Substitutions in a nanobody designed against a surfactin synthase carrier domain

The target was the carrier domain of surfactin synthase subunit 2 from Bacillus subtilis.

Target sequence: APETALEESLCRIWQKTLGIEAIGIDDNFFDLGGHSLKGMMLIANIQAELEKSVPLKALFEQPTVRQLAAYMEASA

Starting nanobody, numbered sequentially along the chain: EVQLQASGGGLVQAGGSLRLSCAASRSISDFLEFGWYRQAPGKQRELVASITSGGTTYYPDSVKGRFAISRDNAENTVYLQMNSLKPEDTAVYYCNTVDDYGREFWGQGTQVTVSS

In silico complex, binder last:
Amino acid sequence: APETALEESLCRIWQKTLGIEAIGIDDNFFDLGGHSLKGMMLIANIQAELEKSVPLKALFEQPTVRQLAAYMEASA
Amino acid sequence: EVQLQASGGGLVQAGGSLRLSCAASRSISDFLEFGWYRQAPGKQRELVASITSGGTTYYPDSVKGRFAISRDNAENTVYLQMNSLKPEDTAVYYCNTVDDYGREFWGQGTQVTVSS
Repeated sequence: APETALEESLCRIWQKTLGIEAIGIDDNFFDLGGHSLKGMMLIANIQAELEKSVPLKALFEQPTVRQLAAYMEASA
Repeated sequence: EVQLQASGGGLVQAGGSLRLSCAASRSISDFLEFGWYRQAPGKQRELVASITSGGTTYYPDSVKGRFAISRDNAENTVYLQMNSLKPEDTAVYYCNTVDDYGREFWGQGTQVTVSS
């Protein structure tokens, strides 16, 4: 379950991007059917909804909601 | 920058196999992901296989179990093995890659034609 507001937002964006209803904060984006095309959509949705810029490489290195949230908080 | 050269297409009977090659002008380990796409006349380009730098693969249901993507870092080449080909697989096949910043680099297409 998400533990922060950022994690909650990222879970919603993950669900929207991948078209799935259930996602845990430790689920790997690429194991859920993600790939670079959907990754670029995810990044664009993050920018549109949260006004935060995240490079694609960060998703590949931090592929879970928990990890990416921590990355985004550390780079803010 | 990278240049990609796709090859290996041709005419094949339904049920047959082909292997496509995507040769890169520089090390493929420098990129986040490689993908194979296809575009038939009058249709949108669609992803048919991808492989991440960590080895995670993706296939849409239309080709899962029939197509296999692989990479050879020593040869700087990515392959698409296509088995049990159907006439519906007829298309121009393209390979691409994506760098750390989301920039896409595309190869020229190679025609695959599957006859019944």

All structures and effects on binding came from computational prediction, and none was measured.

In the first step, isoleucine in place of Leu32 in the binder's CDR1 appeared to impair predicted binding. The leucine had rested against target Leu56, Lys57 and Phe60, and the variant could not be placed reliably on the target. Isoleucine is the same size but branches closer to the backbone, which suggested that shape mattered here.

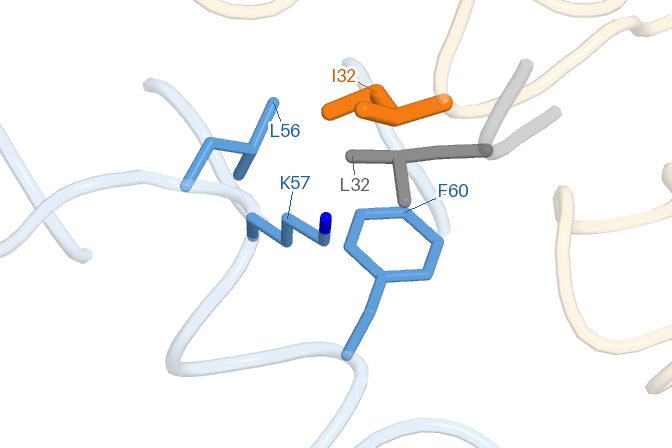
Isoleucine (orange) in place of Leu32 (gray), with target Leu56, Lys57 and Phe60 (blue). Here and below, any dashes link polar atoms that lie close in one sampled model; some don't hold up in repeat predictions, and the text doesn't count them.

Incorporating isoleucine in place of Leu32 together with asparagine in place of Glu104 in CDR3 was predicted to reduce affinity. Glu104 had lain against target Met40. No dependable binding mode emerged, so the asparagine evidently did not rescue the isoleucine substitution.

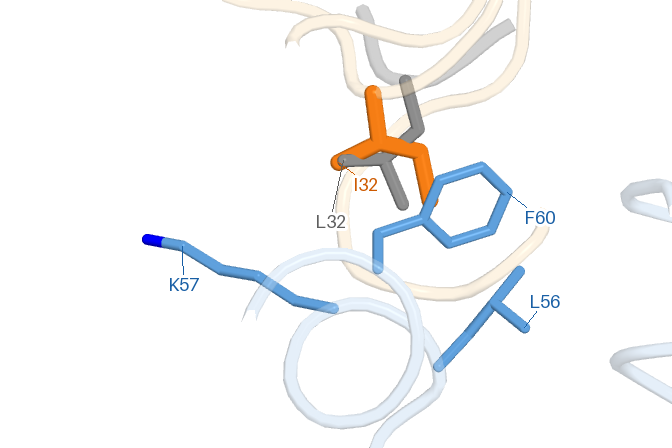
Isoleucine in place of Leu32, beside target Leu56, Lys57 and Phe60.

For the variant with glutamate in place of Leu32 and serine in place of Tyr58 in CDR2, computed binding strength shrank. Its position on the target was uncertain. The pair put a charge by a largely nonpolar patch and removed a ring from target Gly33 and His35, and either could have contributed.

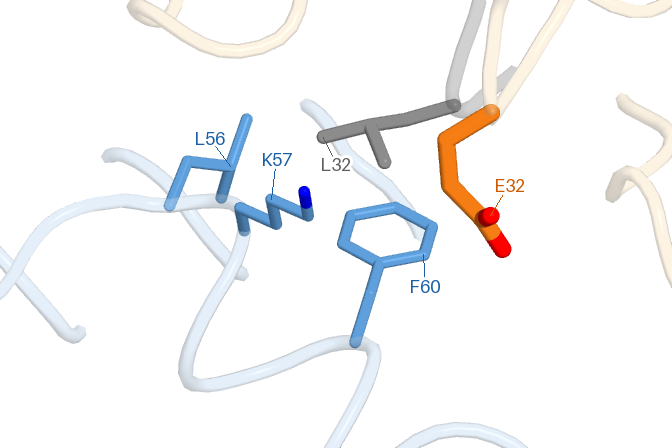
Glutamate in place of Leu32, overlaid on the earlier pose with target Leu56, Lys57 and Phe60.

Aspartate in place of Ser50 in CDR2, with serine in place of Asp100 in CDR3, gave a predicted affinity loss. Ser50 had grazed target His35, while Asp100 had formed a salt bridge and a backbone hydrogen bond with target Lys57. Serine cannot supply that charge, but the modelled complex was too uncertain to establish a cause.

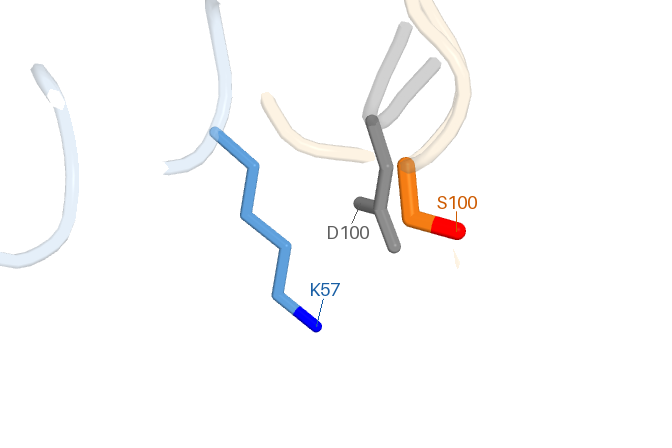
Serine in place of Asp100, overlaid on the earlier pose with target Lys57.

Phenylalanine in place of Glu104 appeared to improve predicted binding. Whereas glutamate had met only target Met40, the ring also covered Ser36 and Leu37, and binder Val98 gained contact with target Leu56. An aromatic group probably suited this mostly hydrophobic helical surface better than a carboxylate. The variant became the baseline.

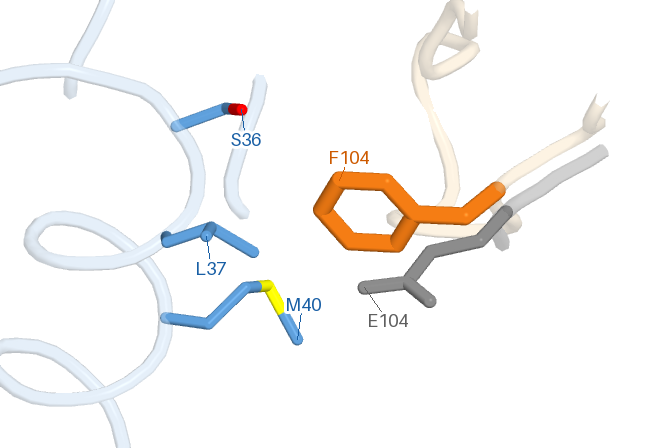
Phenylalanine in place of Glu104, with target Ser36, Leu37 and Met40.

Incorporating isoleucine in place of Gly102 in CDR3 was predicted to reduce affinity sharply. Glycine had only brushed target Met40 and Leu56, and the variant had no well-defined placement. The gap was probably too narrow for a branched side chain.

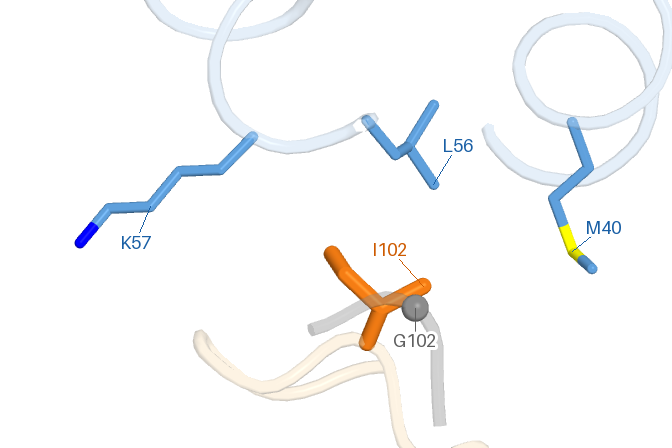
Isoleucine in place of Gly102, with target Met40, Leu56 and Lys57.

With tyrosine in place of Asp100, modelled binding weakened. Tyrosine still lay against target Lys57 but could not form the salt bridge, suggesting that the charge pair was useful in this baseline.

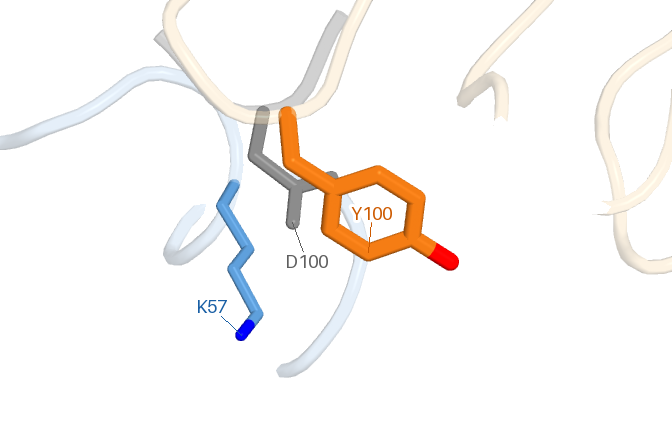
Tyrosine in place of Asp100, with target Lys57.

Lysine in place of Thr56 in CDR2, with tryptophan in place of Gly102, produced a large predicted affinity loss. No reliable complex was obtained. Tryptophan may have crowded target Met40 and Leu56, although a charge where threonine had touched target Phe30 could also have been unfavorable.

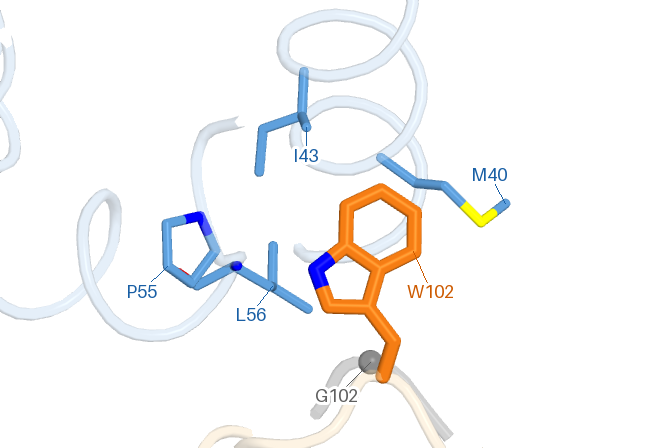
Tryptophan in place of Gly102, with target Met40, Ile43, Pro55 and Leu56.

Aspartate in place of Tyr58 and histidine in place of Phe104 appeared to impair predicted binding severely. The binder's orientation was left unresolved. More polar groups had replaced the rings lying on target Gly33 and His35 and on Ser36, Leu37 and Met40, and their effects could not be separated.

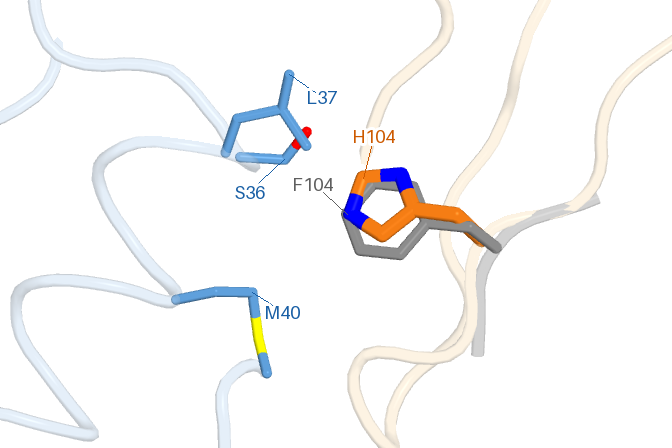
Histidine in place of Phe104, with target Ser36, Leu37 and Met40.

Incorporating asparagine in place of Tyr58 and tyrosine in place of Asp100 lowered the expected affinity. Asparagine formed hydrogen bonds to the backbone of target Phe30, Gly33 and Gly34 but gave up contact with His35, while tyrosine forfeited the salt bridge to target Lys57. The new bonds apparently did not offset these losses.

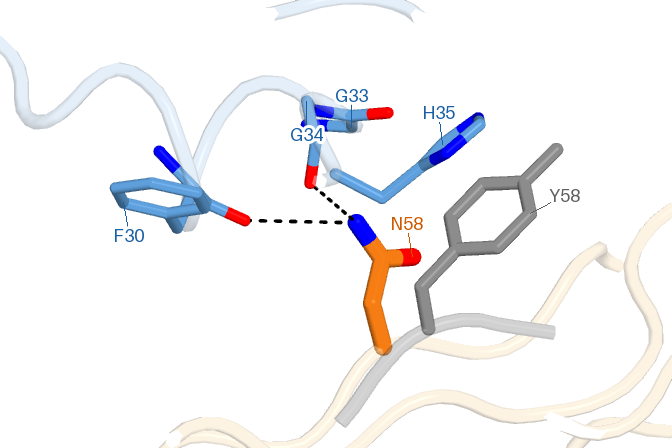
Asparagine in place of Tyr58, with target Phe30, Gly33, Gly34 and His35.

For the variant with asparagine in place of Ser53 in CDR2 and alanine in place of Gly102, computed binding strength grew. Neither residue at position 53 engaged the target consistently, whereas alanine settled against target Met40 and Leu56. Its methyl group plausibly filled a small gap, though that effect was not isolated. Both substitutions entered the baseline.

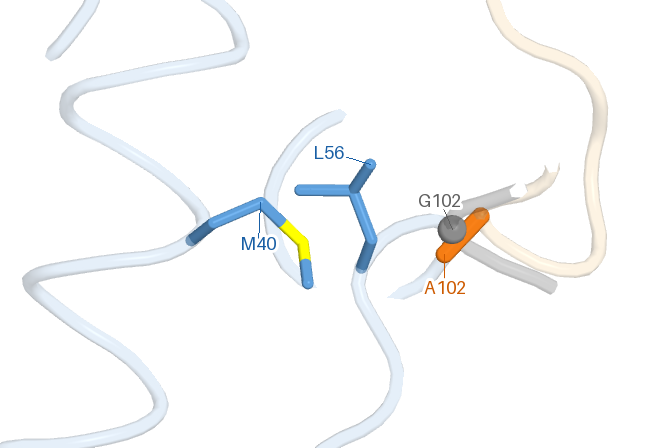
Alanine in place of Gly102, with target Met40 and Leu56.

Asparagine in place of Ala102 led to a predicted affinity loss. Contact with target Met40 remained, but that with Leu56 disappeared. The larger, polar amide seemed a poorer match for this tight, nonpolar space.

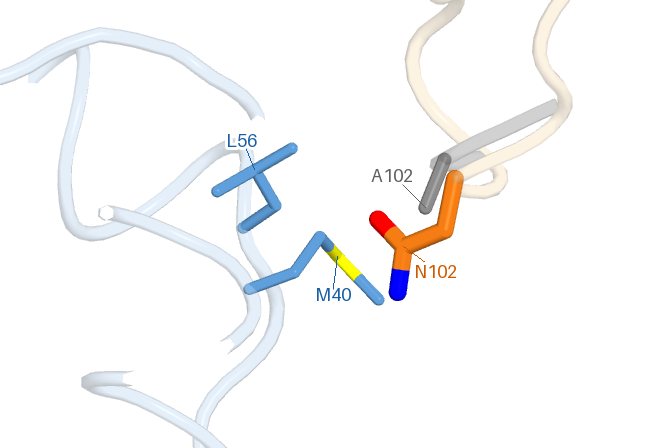
Asparagine in place of Ala102, with target Met40 and Leu56.

Methionine in place of Leu32 and glycine in place of Ser50 appeared to weaken modelled binding. Methionine kept leucine's partners, but glycine lost the light touch on target His35. Binder Glu33 also lost His35, and binder Thr52 left target Phe30 and Phe60, although binder Tyr58 gained Phe30. The pair seemed to loosen the surrounding packing.

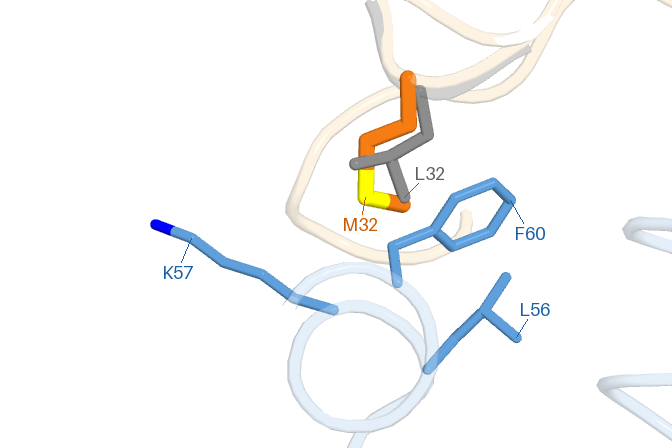
Methionine in place of Leu32, with target Leu56, Lys57 and Phe60.

Incorporating isoleucine in place of the binder's Thr56 was predicted to boost affinity. Both residues contacted target Phe30, so no new partner explained the gain. A larger, wholly nonpolar side chain may have covered the ring better. The substitution was carried into the baseline.

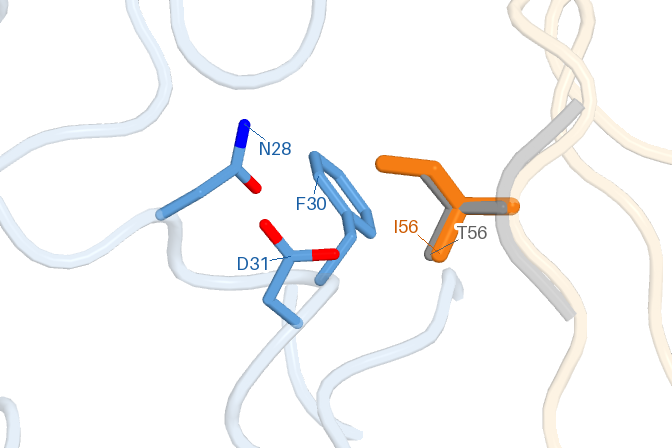
Isoleucine in place of Thr56, with target Asn28, Phe30 and Asp31.

With phenylalanine in place of Tyr58, computed binding strength stayed about level. The ring still rested on target Gly33 and His35, implying that the hydroxyl added little. The baseline kept tyrosine.

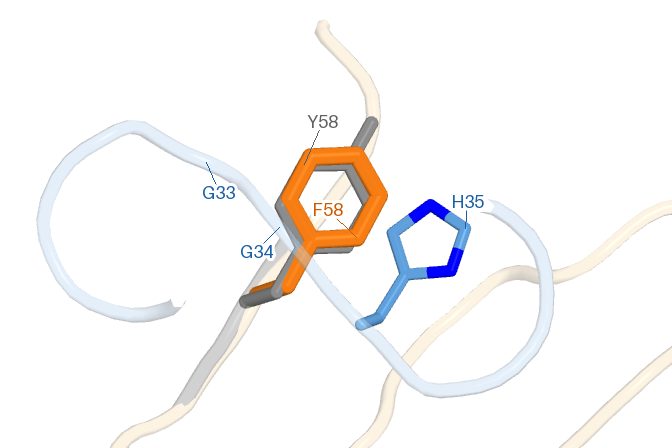
Phenylalanine in place of Tyr58, with target Gly33, Gly34 and His35.

Glutamate in place of Leu32, this time alone, brought a large predicted affinity loss. It retained target Phe60 but lost Leu56 and Lys57. Binder Thr52 and Val98 also parted from target Phe60 and Leu56, respectively, while binder Ile56 gained target Asp31. The hydrophobic patch seemed to accommodate a carboxylate poorly, despite the nearby lysine.

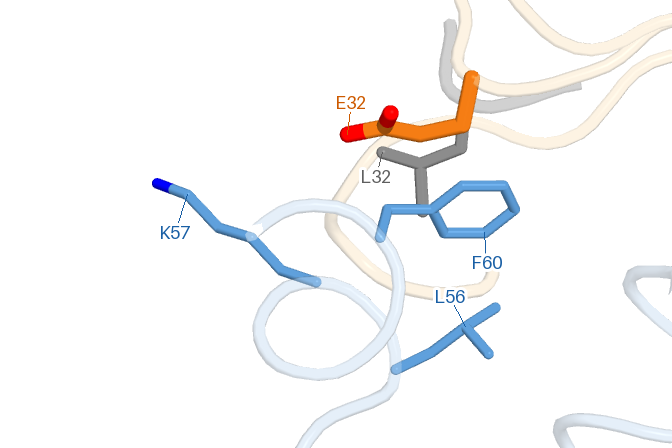
Glutamate in place of Leu32, with target Leu56, Lys57 and Phe60.

Threonine in place of Ile56 and asparagine in place of Phe104 appeared to impair predicted binding. Threonine still met target Phe30 but reversed an earlier gain. Asparagine lost target Ser36 and Leu37 and scarcely reached Met40, and binder Val98 lost target Leu56. Reduced nonpolar coverage at both sites was a likely cause.

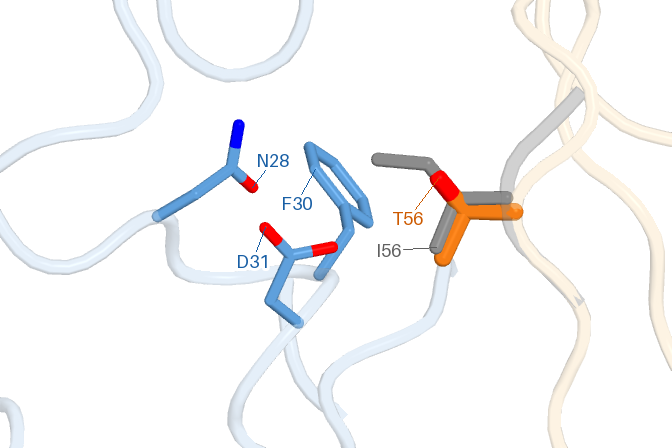
Threonine in place of Ile56, with target Asn28, Phe30 and Asp31.

Incorporating tyrosine in place of Asp100 into the current baseline left predicted affinity essentially unaltered. As before, tyrosine touched target Lys57 without a salt bridge. The contacts did not explain why the substitution was now tolerated, and the baseline kept aspartate.

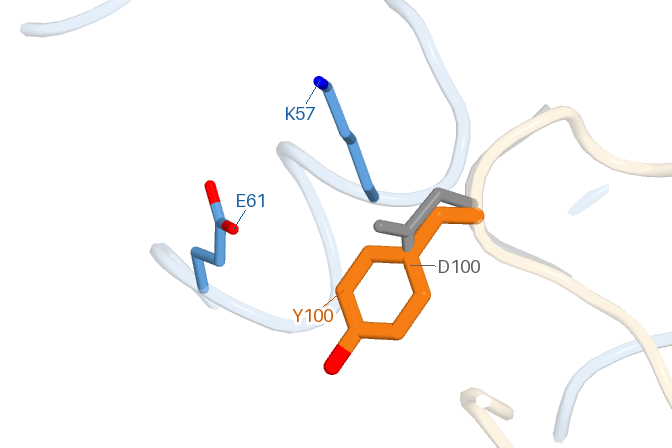
Tyrosine in place of Asp100, with target Lys57 and Glu61.

The best design overall carried asparagine in place of Ser53, isoleucine in place of Thr56, alanine in place of Gly102 and phenylalanine in place of Glu104. It was predicted to bind far better than the starting nanobody, with moderate confidence in the modelled interface.

Final sequence: EVQLQASGGGLVQAGGSLRLSCAASRSISDFLEFGWYRQAPGKQRELVASITNGGITYYPDSVKGRFAISRDNAENTVYLQMNSLKPEDTAVYYCNTVDDYARFFWGQGTQVTVSS

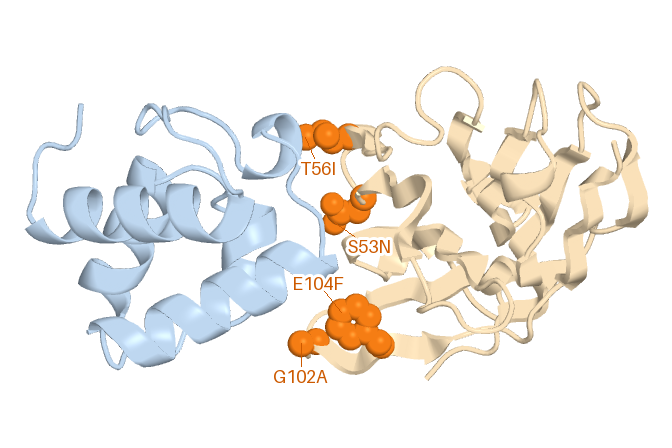
The final complex, with the target pale blue, the binder pale orange and side chains that differ from the start as orange spheres.

Taken together, the predictions favored closely fitted nonpolar side chains on the binder. These were leucine at position 32 against target Leu56, Lys57 and Phe60, isoleucine at 56 against target Phe30, a small alanine at 102 by target Met40 and Leu56, and phenylalanine at 104 across target Ser36, Leu37 and Met40. Either tyrosine or phenylalanine served at 58, over target Gly33 and His35. Binder Asp100 paired with target Lys57, though its advantage over tyrosine depended on the background. Binder Glu33, which hydrogen-bonded to target Ser36, and binder Tyr37, Leu47, Thr52 and Val98 completed the interface but were never varied.

The predictions disfavored glutamate or isoleucine at binder position 32 and every residue tried at 102 that was larger than alanine. Replacing the ring at 58 or 104 with a more polar group, or replacing Ser50, also accompanied weaker predicted binding, although those substitutions were examined only in combination with others.